Side-chain recognition between a minibinder and phosphinothricin acetyltransferase

A proline near the start of a helix presents its nonpolar ring on the surface of phosphinothricin acetyltransferase from Bacteroidales. That ring and its surroundings form the site addressed here by a helical minibinder of 83 residues. All structures and binding effects are model predictions, and experiments might show something different.

Target sequence: MENVELKEMTPADLEFVKEVYDYYILHSTAVFYLHPLTISELGENIRLGDPRYLAYTIHANNQRCGFCYISKFKPKEAFDVTVEITVYLTPSAGGKGIGYAAMQQFEPRIWEAGFHNIVALITGENTASVRLFEKCGYTECARIKQVARKFDRLLDLLIYQKLRAS

Starting binder: SPSKEEMKEIIAALFKFIRRLRRSYKPEGDDEIDRILEKMVKLAEELLKKFKNGGISPEEYRKYLREFARLVDEFKEERAKSN

The proline is target P11. In the starting model, the binder's first helix lies across it and reaches target I39 in one direction and the target loop from R47 to P51 in the other. The binder's third helix meets target E8, T10 and A12. Each mutant is made from, and compared with, the running best, which at first is the starting binder.

1. The A13->R mutant is predicted to bind the target far worse. Binder A13, in the first helix, rests its methyl group against target P11. With arginine there, the model cannot place the binder with any confidence, so there are no reliable new contacts to describe. A likely reason is that a long, charged side chain is hard to fit into a close, largely nonpolar contact. The edit is dropped.

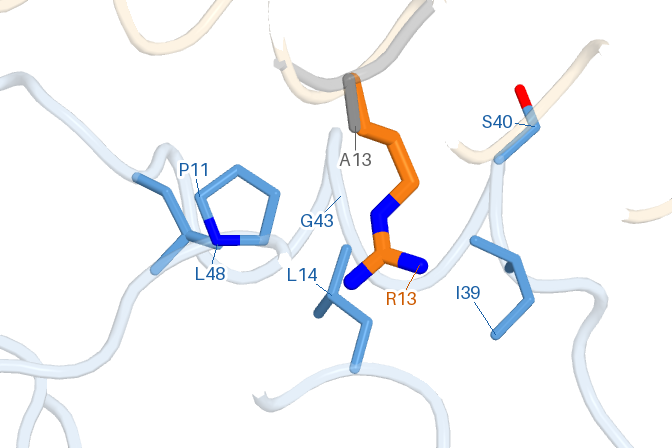
A13->R laid onto the earlier pose near target P11, L14, I39 and L48, with the old side chain gray, the new one orange and target residues blue. The close-ups each come from a single predicted structure, whose polar contacts are dashed; the text counts only contacts that most of the models share.

2. The I10->Y mutant is expected to associate with the target far less readily than the running best. Binder I10 makes a hydrophobic contact with target I39. Tyrosine keeps it and also reaches target L14 and E15, while binder E9 gains a hydrogen bond to the backbone of target S40. However, binder P2 leaves target E15, binder E6 leaves target I39, and binder A13 leaves target P11. The larger ring seems to make its own contacts at the expense of its neighbors' fit, and isoleucine stays.

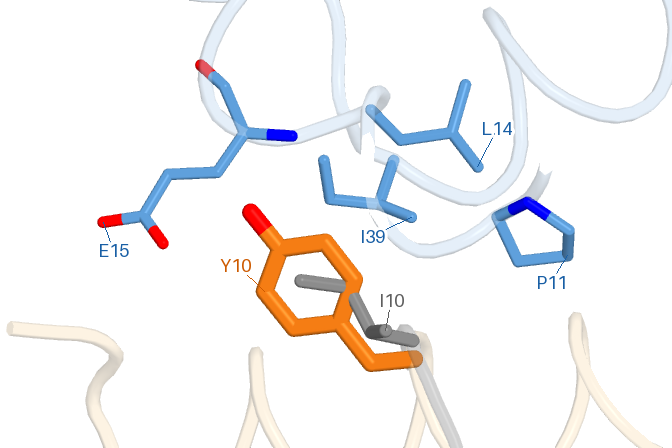
I10->Y with target P11, L14, E15 and I39.

3. With S24->A applied, predicted binding is about maintained. Binder S24 lies far along the first helix, against P51 in the target loop, and alanine touches the same proline. The serine hydroxyl therefore appears to contribute little. The running best is unchanged.

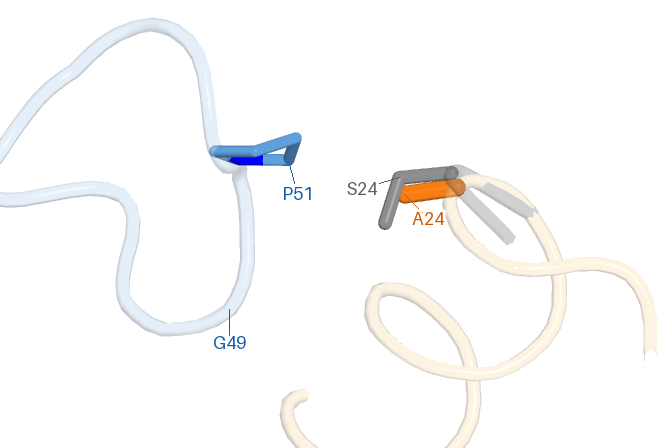
S24->A with target G49 and P51.

4. The model suggests that P2->Y/R20->P/S24->D hinders recognition of the target. The binder adopts a different pose, in which Y2 forms a hydrogen bond with target E8 and touches target T10, whereas P2 lay against target E15. Binder R20 had formed a salt bridge with target E44, lain along target R47 and G49, and donated a hydrogen bond to the backbone of target L48. Its replacement only grazes target S40, and binder D24 loses the contact with target P51. Proline is a plausible culprit, since it removes the arginine's interactions and lacks the amide hydrogen needed within a helix, but the three effects cannot be separated. None of the edits is kept.

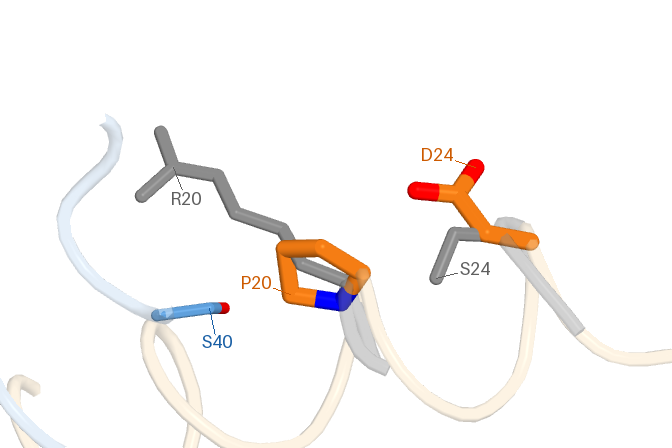
R20->P/S24->D near target S40, with the old binder laid onto the new pose.

5. S24->Q leaves the design about as good a binder, by prediction. Glutamine meets target P51 just as serine does, though binder L21 loses its contact with target G49. Together with the alanine result, this suggests that position 24 tolerates neutral side chains of small to moderate size without profiting from the change. Serine remains.

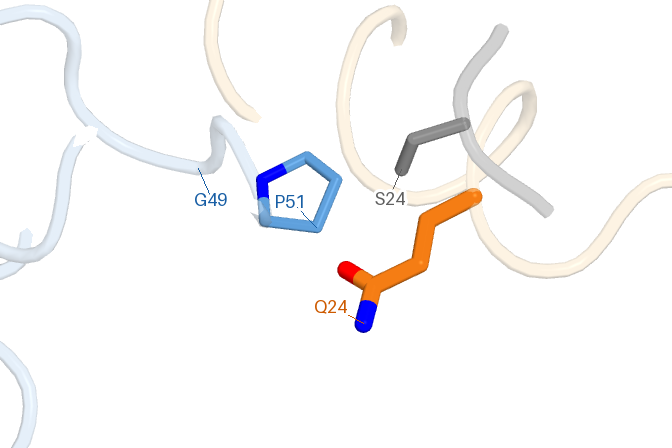
S24->Q with target G49 and P51.

6. F17->S greatly weakens computed binding to the target. Binder F17, in the middle of the first helix, spans two stretches of target chain, with T10 and P11 on one side and L48 and G49 on the other. Serine retains P11 and L48 but no longer reaches T10 or G49. New contacts of binder R20 with target D50 and binder F68 with target P11 do not compensate. A small polar group probably leaves unfilled the space that the flat ring occupied, and the edit is discarded.

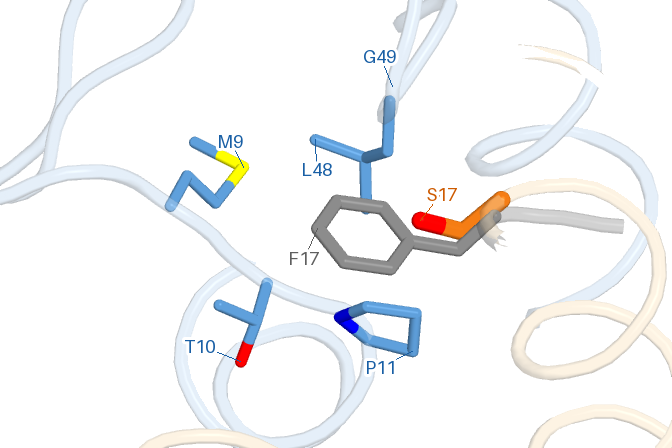
F17->S with target M9, T10, P11, L48 and G49.

7. For E9->R, the prediction is much poorer binding. Binder E9, early in the first helix, touches target I39 and forms a hydrogen bond with its backbone. Arginine preserves the touch but loses the bond, and farther along the helix binder L21 parts from target G49. A carboxylate is well suited to accepting a hydrogen bond from a backbone amide, whereas the arginine side chain is a donor, which may explain the loss. Glutamate is retained.

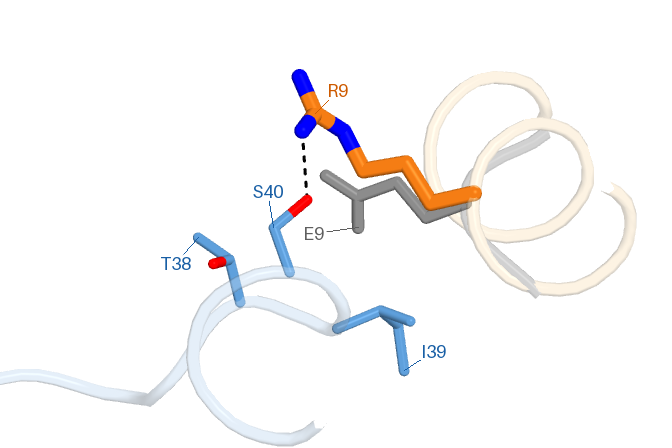
E9->R with target T38, I39 and S40.

8. The V72->A mutant associates more readily than the running best in the model. Binder V72, in the third helix, sits against target T10, and alanine scarcely reaches it. Meanwhile binder E9 gains a hydrogen bond to the backbone of target S40. Trimming the branched side chain may let the binder settle more comfortably, and alanine also favors a helix more than valine does. The new bond is no guarantee of improvement, since it also appeared with I10->Y. This mutant becomes the running best.

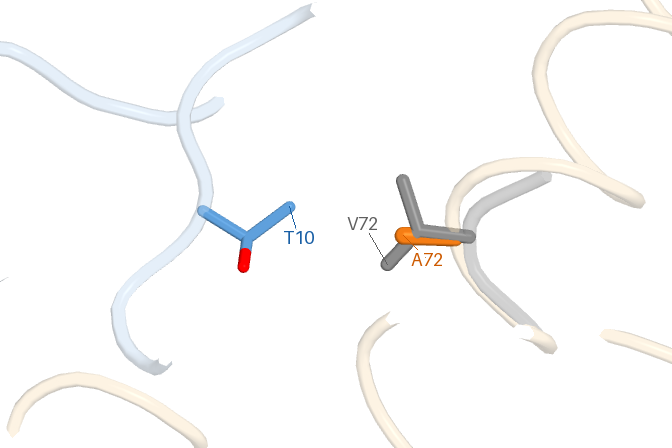
V72->A with target T10.

9. With A69->M applied, binding is expected to be sharply reduced. Binder A69 lies about one turn from position 72 and just brushes target T10 and A12. Methionine might seem able to fill out that light contact, but the model finds no dependable arrangement of the complex. The gap is perhaps too shallow for so long a side chain. The edit is not kept.

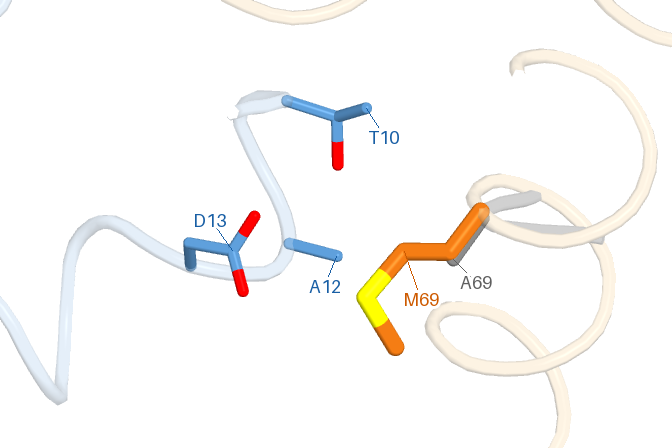
A69->M laid onto the earlier pose, with target T10, A12 and D13.

10. Modelling suggests that A13->Y/L21->A/S24->W severely hinders recognition. Binder Y13 extends beyond target P11 to L14, G43 and L48, and forms hydrogen bonds with the backbone of target I46 and L48. Binder W24 adds target R52 to the contact with P51, while binder A21 hardly reaches target G49, which leucine had touched. Elsewhere, binder I10 gains target E15 and binder F68 gains target P11, but binder F17 loses target T10, binder E9 loses its packing against target S40, and binder E6 comes close to the like-charged target E15. The added bulk may disturb the seating of the first helix, which would agree with the result for A13->R, although no single edit can be blamed. All three are dropped.

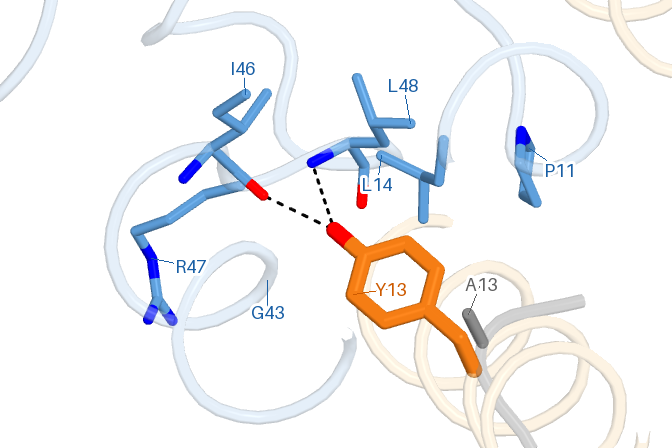
A13->Y with target P11, L14, G43, I46, R47 and L48.

11. F17->L leaves the design a much weaker binder, according to the prediction. The ring that bridged target T10 and P11 to target L48 and G49 is gone, and the binder's placement becomes uncertain. Since leucine is hydrophobic and still fares badly, as serine did, the position appears to need the breadth and flatness of an aromatic ring. The running best keeps phenylalanine.

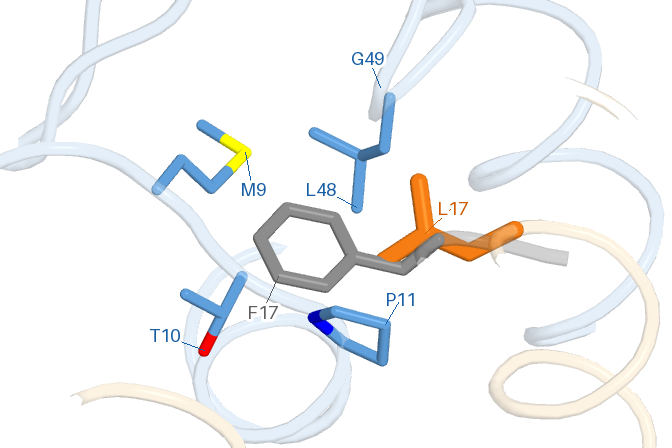
F17->L with target M9, T10, P11, L48 and G49.

12. I10->K markedly weakens predicted binding. The hydrophobic contact between binder I10 and target I39 gives way to a complex that cannot be modelled reliably. Target E15 is nearby, but any attraction to lysine seems insufficient to offset placing a charge against a nonpolar patch. With tyrosine also disfavored, a compact aliphatic side chain looks the best fit, and isoleucine stays.

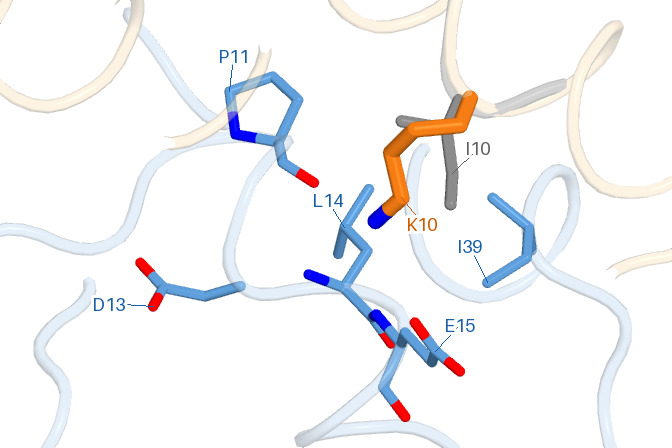
I10->K laid onto the earlier pose, with target P11, D13, L14, E15 and I39.

13. The L14->M/F17->Y/A69->N mutant is computed to bind the target better. Binder M14 touches target P11 as leucine did, and binder Y17 preserves the ring's contacts with target T10, P11, L48 and G49. Binder N69 turns alanine's faint contact into a hydrogen bond with target T10, and binder F68 now meets target P11. Asparagine is shorter than methionine and can pair with a threonine, which may be why this position accepts it. The gain belongs to the three edits together, since none is tested alone, and all are carried into the new running best.

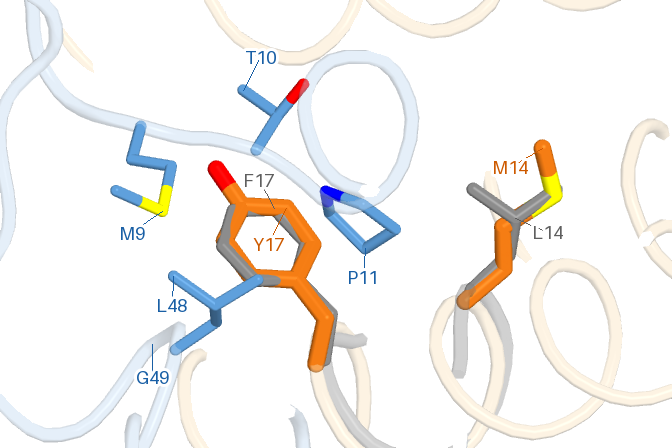
L14->M/F17->Y with target M9, T10, P11, L48 and G49.

14. The R20->K/K49->R/L65->A mutant is predicted to associate about as readily as the running best. Binder K20 keeps target G49 but gives up the hydrogen bond to the backbone of target L48. It also leaves target R47, relieving a close approach of positive charges. Binder position 49, in the second helix, stays clear of the target with either residue. Binder A65 only skims target A12, which leucine had touched, but binder M14 now reaches that alanine and binder F68 shifts from target P11 to T10 and A12. The salt bridge between binder R79 and target E8 is lost. Gains and losses may roughly cancel, and the edits are not adopted.

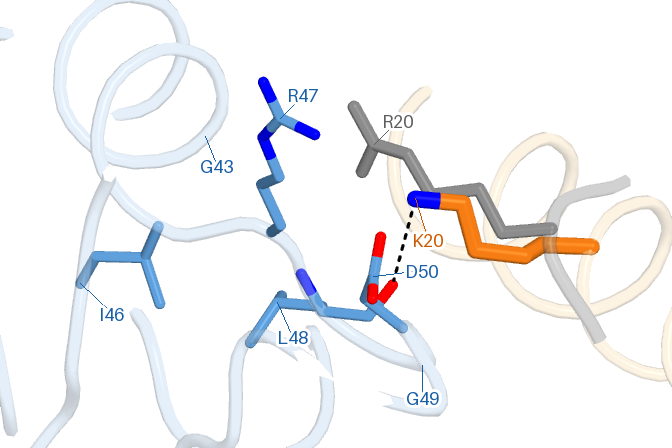
R20->K with target G43, I46, R47, L48, G49 and D50.

15. With E32->K applied, binding is presumably maintained at about the same level. Binder position 32 is in the second helix and has no lasting contact with the target as either glutamate or lysine. Reversing a charge away from the interface seems to matter little, and the running best stands.

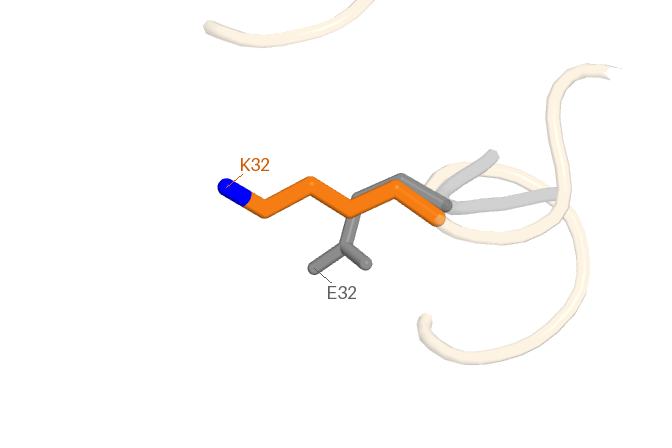
E32->K, with no target residue close enough to be drawn.

The best design overall is mutant 13, which carries L14->M/F17->Y/A69->N/V72->A relative to the starting binder. Its interface is modelled with confidence, and its predicted binding is far better than at the start.

Final binder: SPSKEEMKEIIAAMFKYIRRLRRSYKPEGDDEIDRILEKMVKLAEELLKKFKNGGISPEEYRKYLREFNRLADEFKEERAKSN

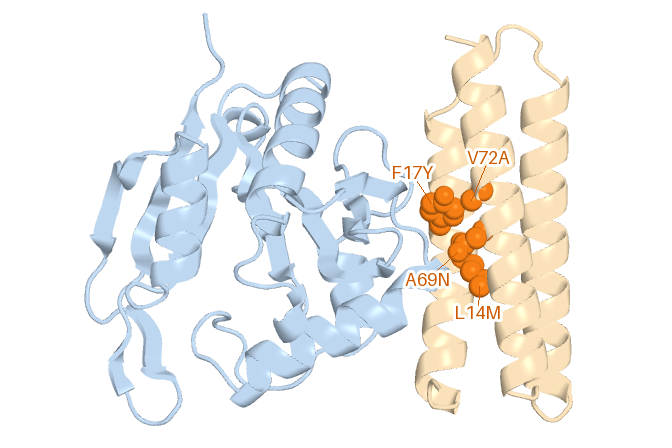
The whole final complex, with the target pale blue, the binder pale orange and the side chains that differ from the start as orange spheres.

The predictions favor a binder that covers target P11 closely. An aromatic ring at binder position 17, phenylalanine or tyrosine, bridges target T10 and P11 to L48 and G49, flanked by a small alanine at 13 and leucine or methionine at 14. Beside target I39, they favor isoleucine at binder position 10 and a glutamate at 9 that can bond to the target backbone. Facing target T10, they favor alanine over valine at binder position 72 and, as part of a combined change, a short hydrogen-bonding asparagine at 69.

There appears to be more freedom at binder position 24, which accepts alanine or glutamine, and at the noncontacting position 32. Lysine at 20 and alanine at 65 are tolerated in the one combination tried. The predictions argue against nonaromatic residues at 17, positive charges at 9, 10 or 13, tyrosine at 10 and methionine at 69, and less directly against a bulky ring at 13 or proline within the first helix. Throughout, they favor side chains that preserve the fit of their neighbors over those that merely touch more of the target.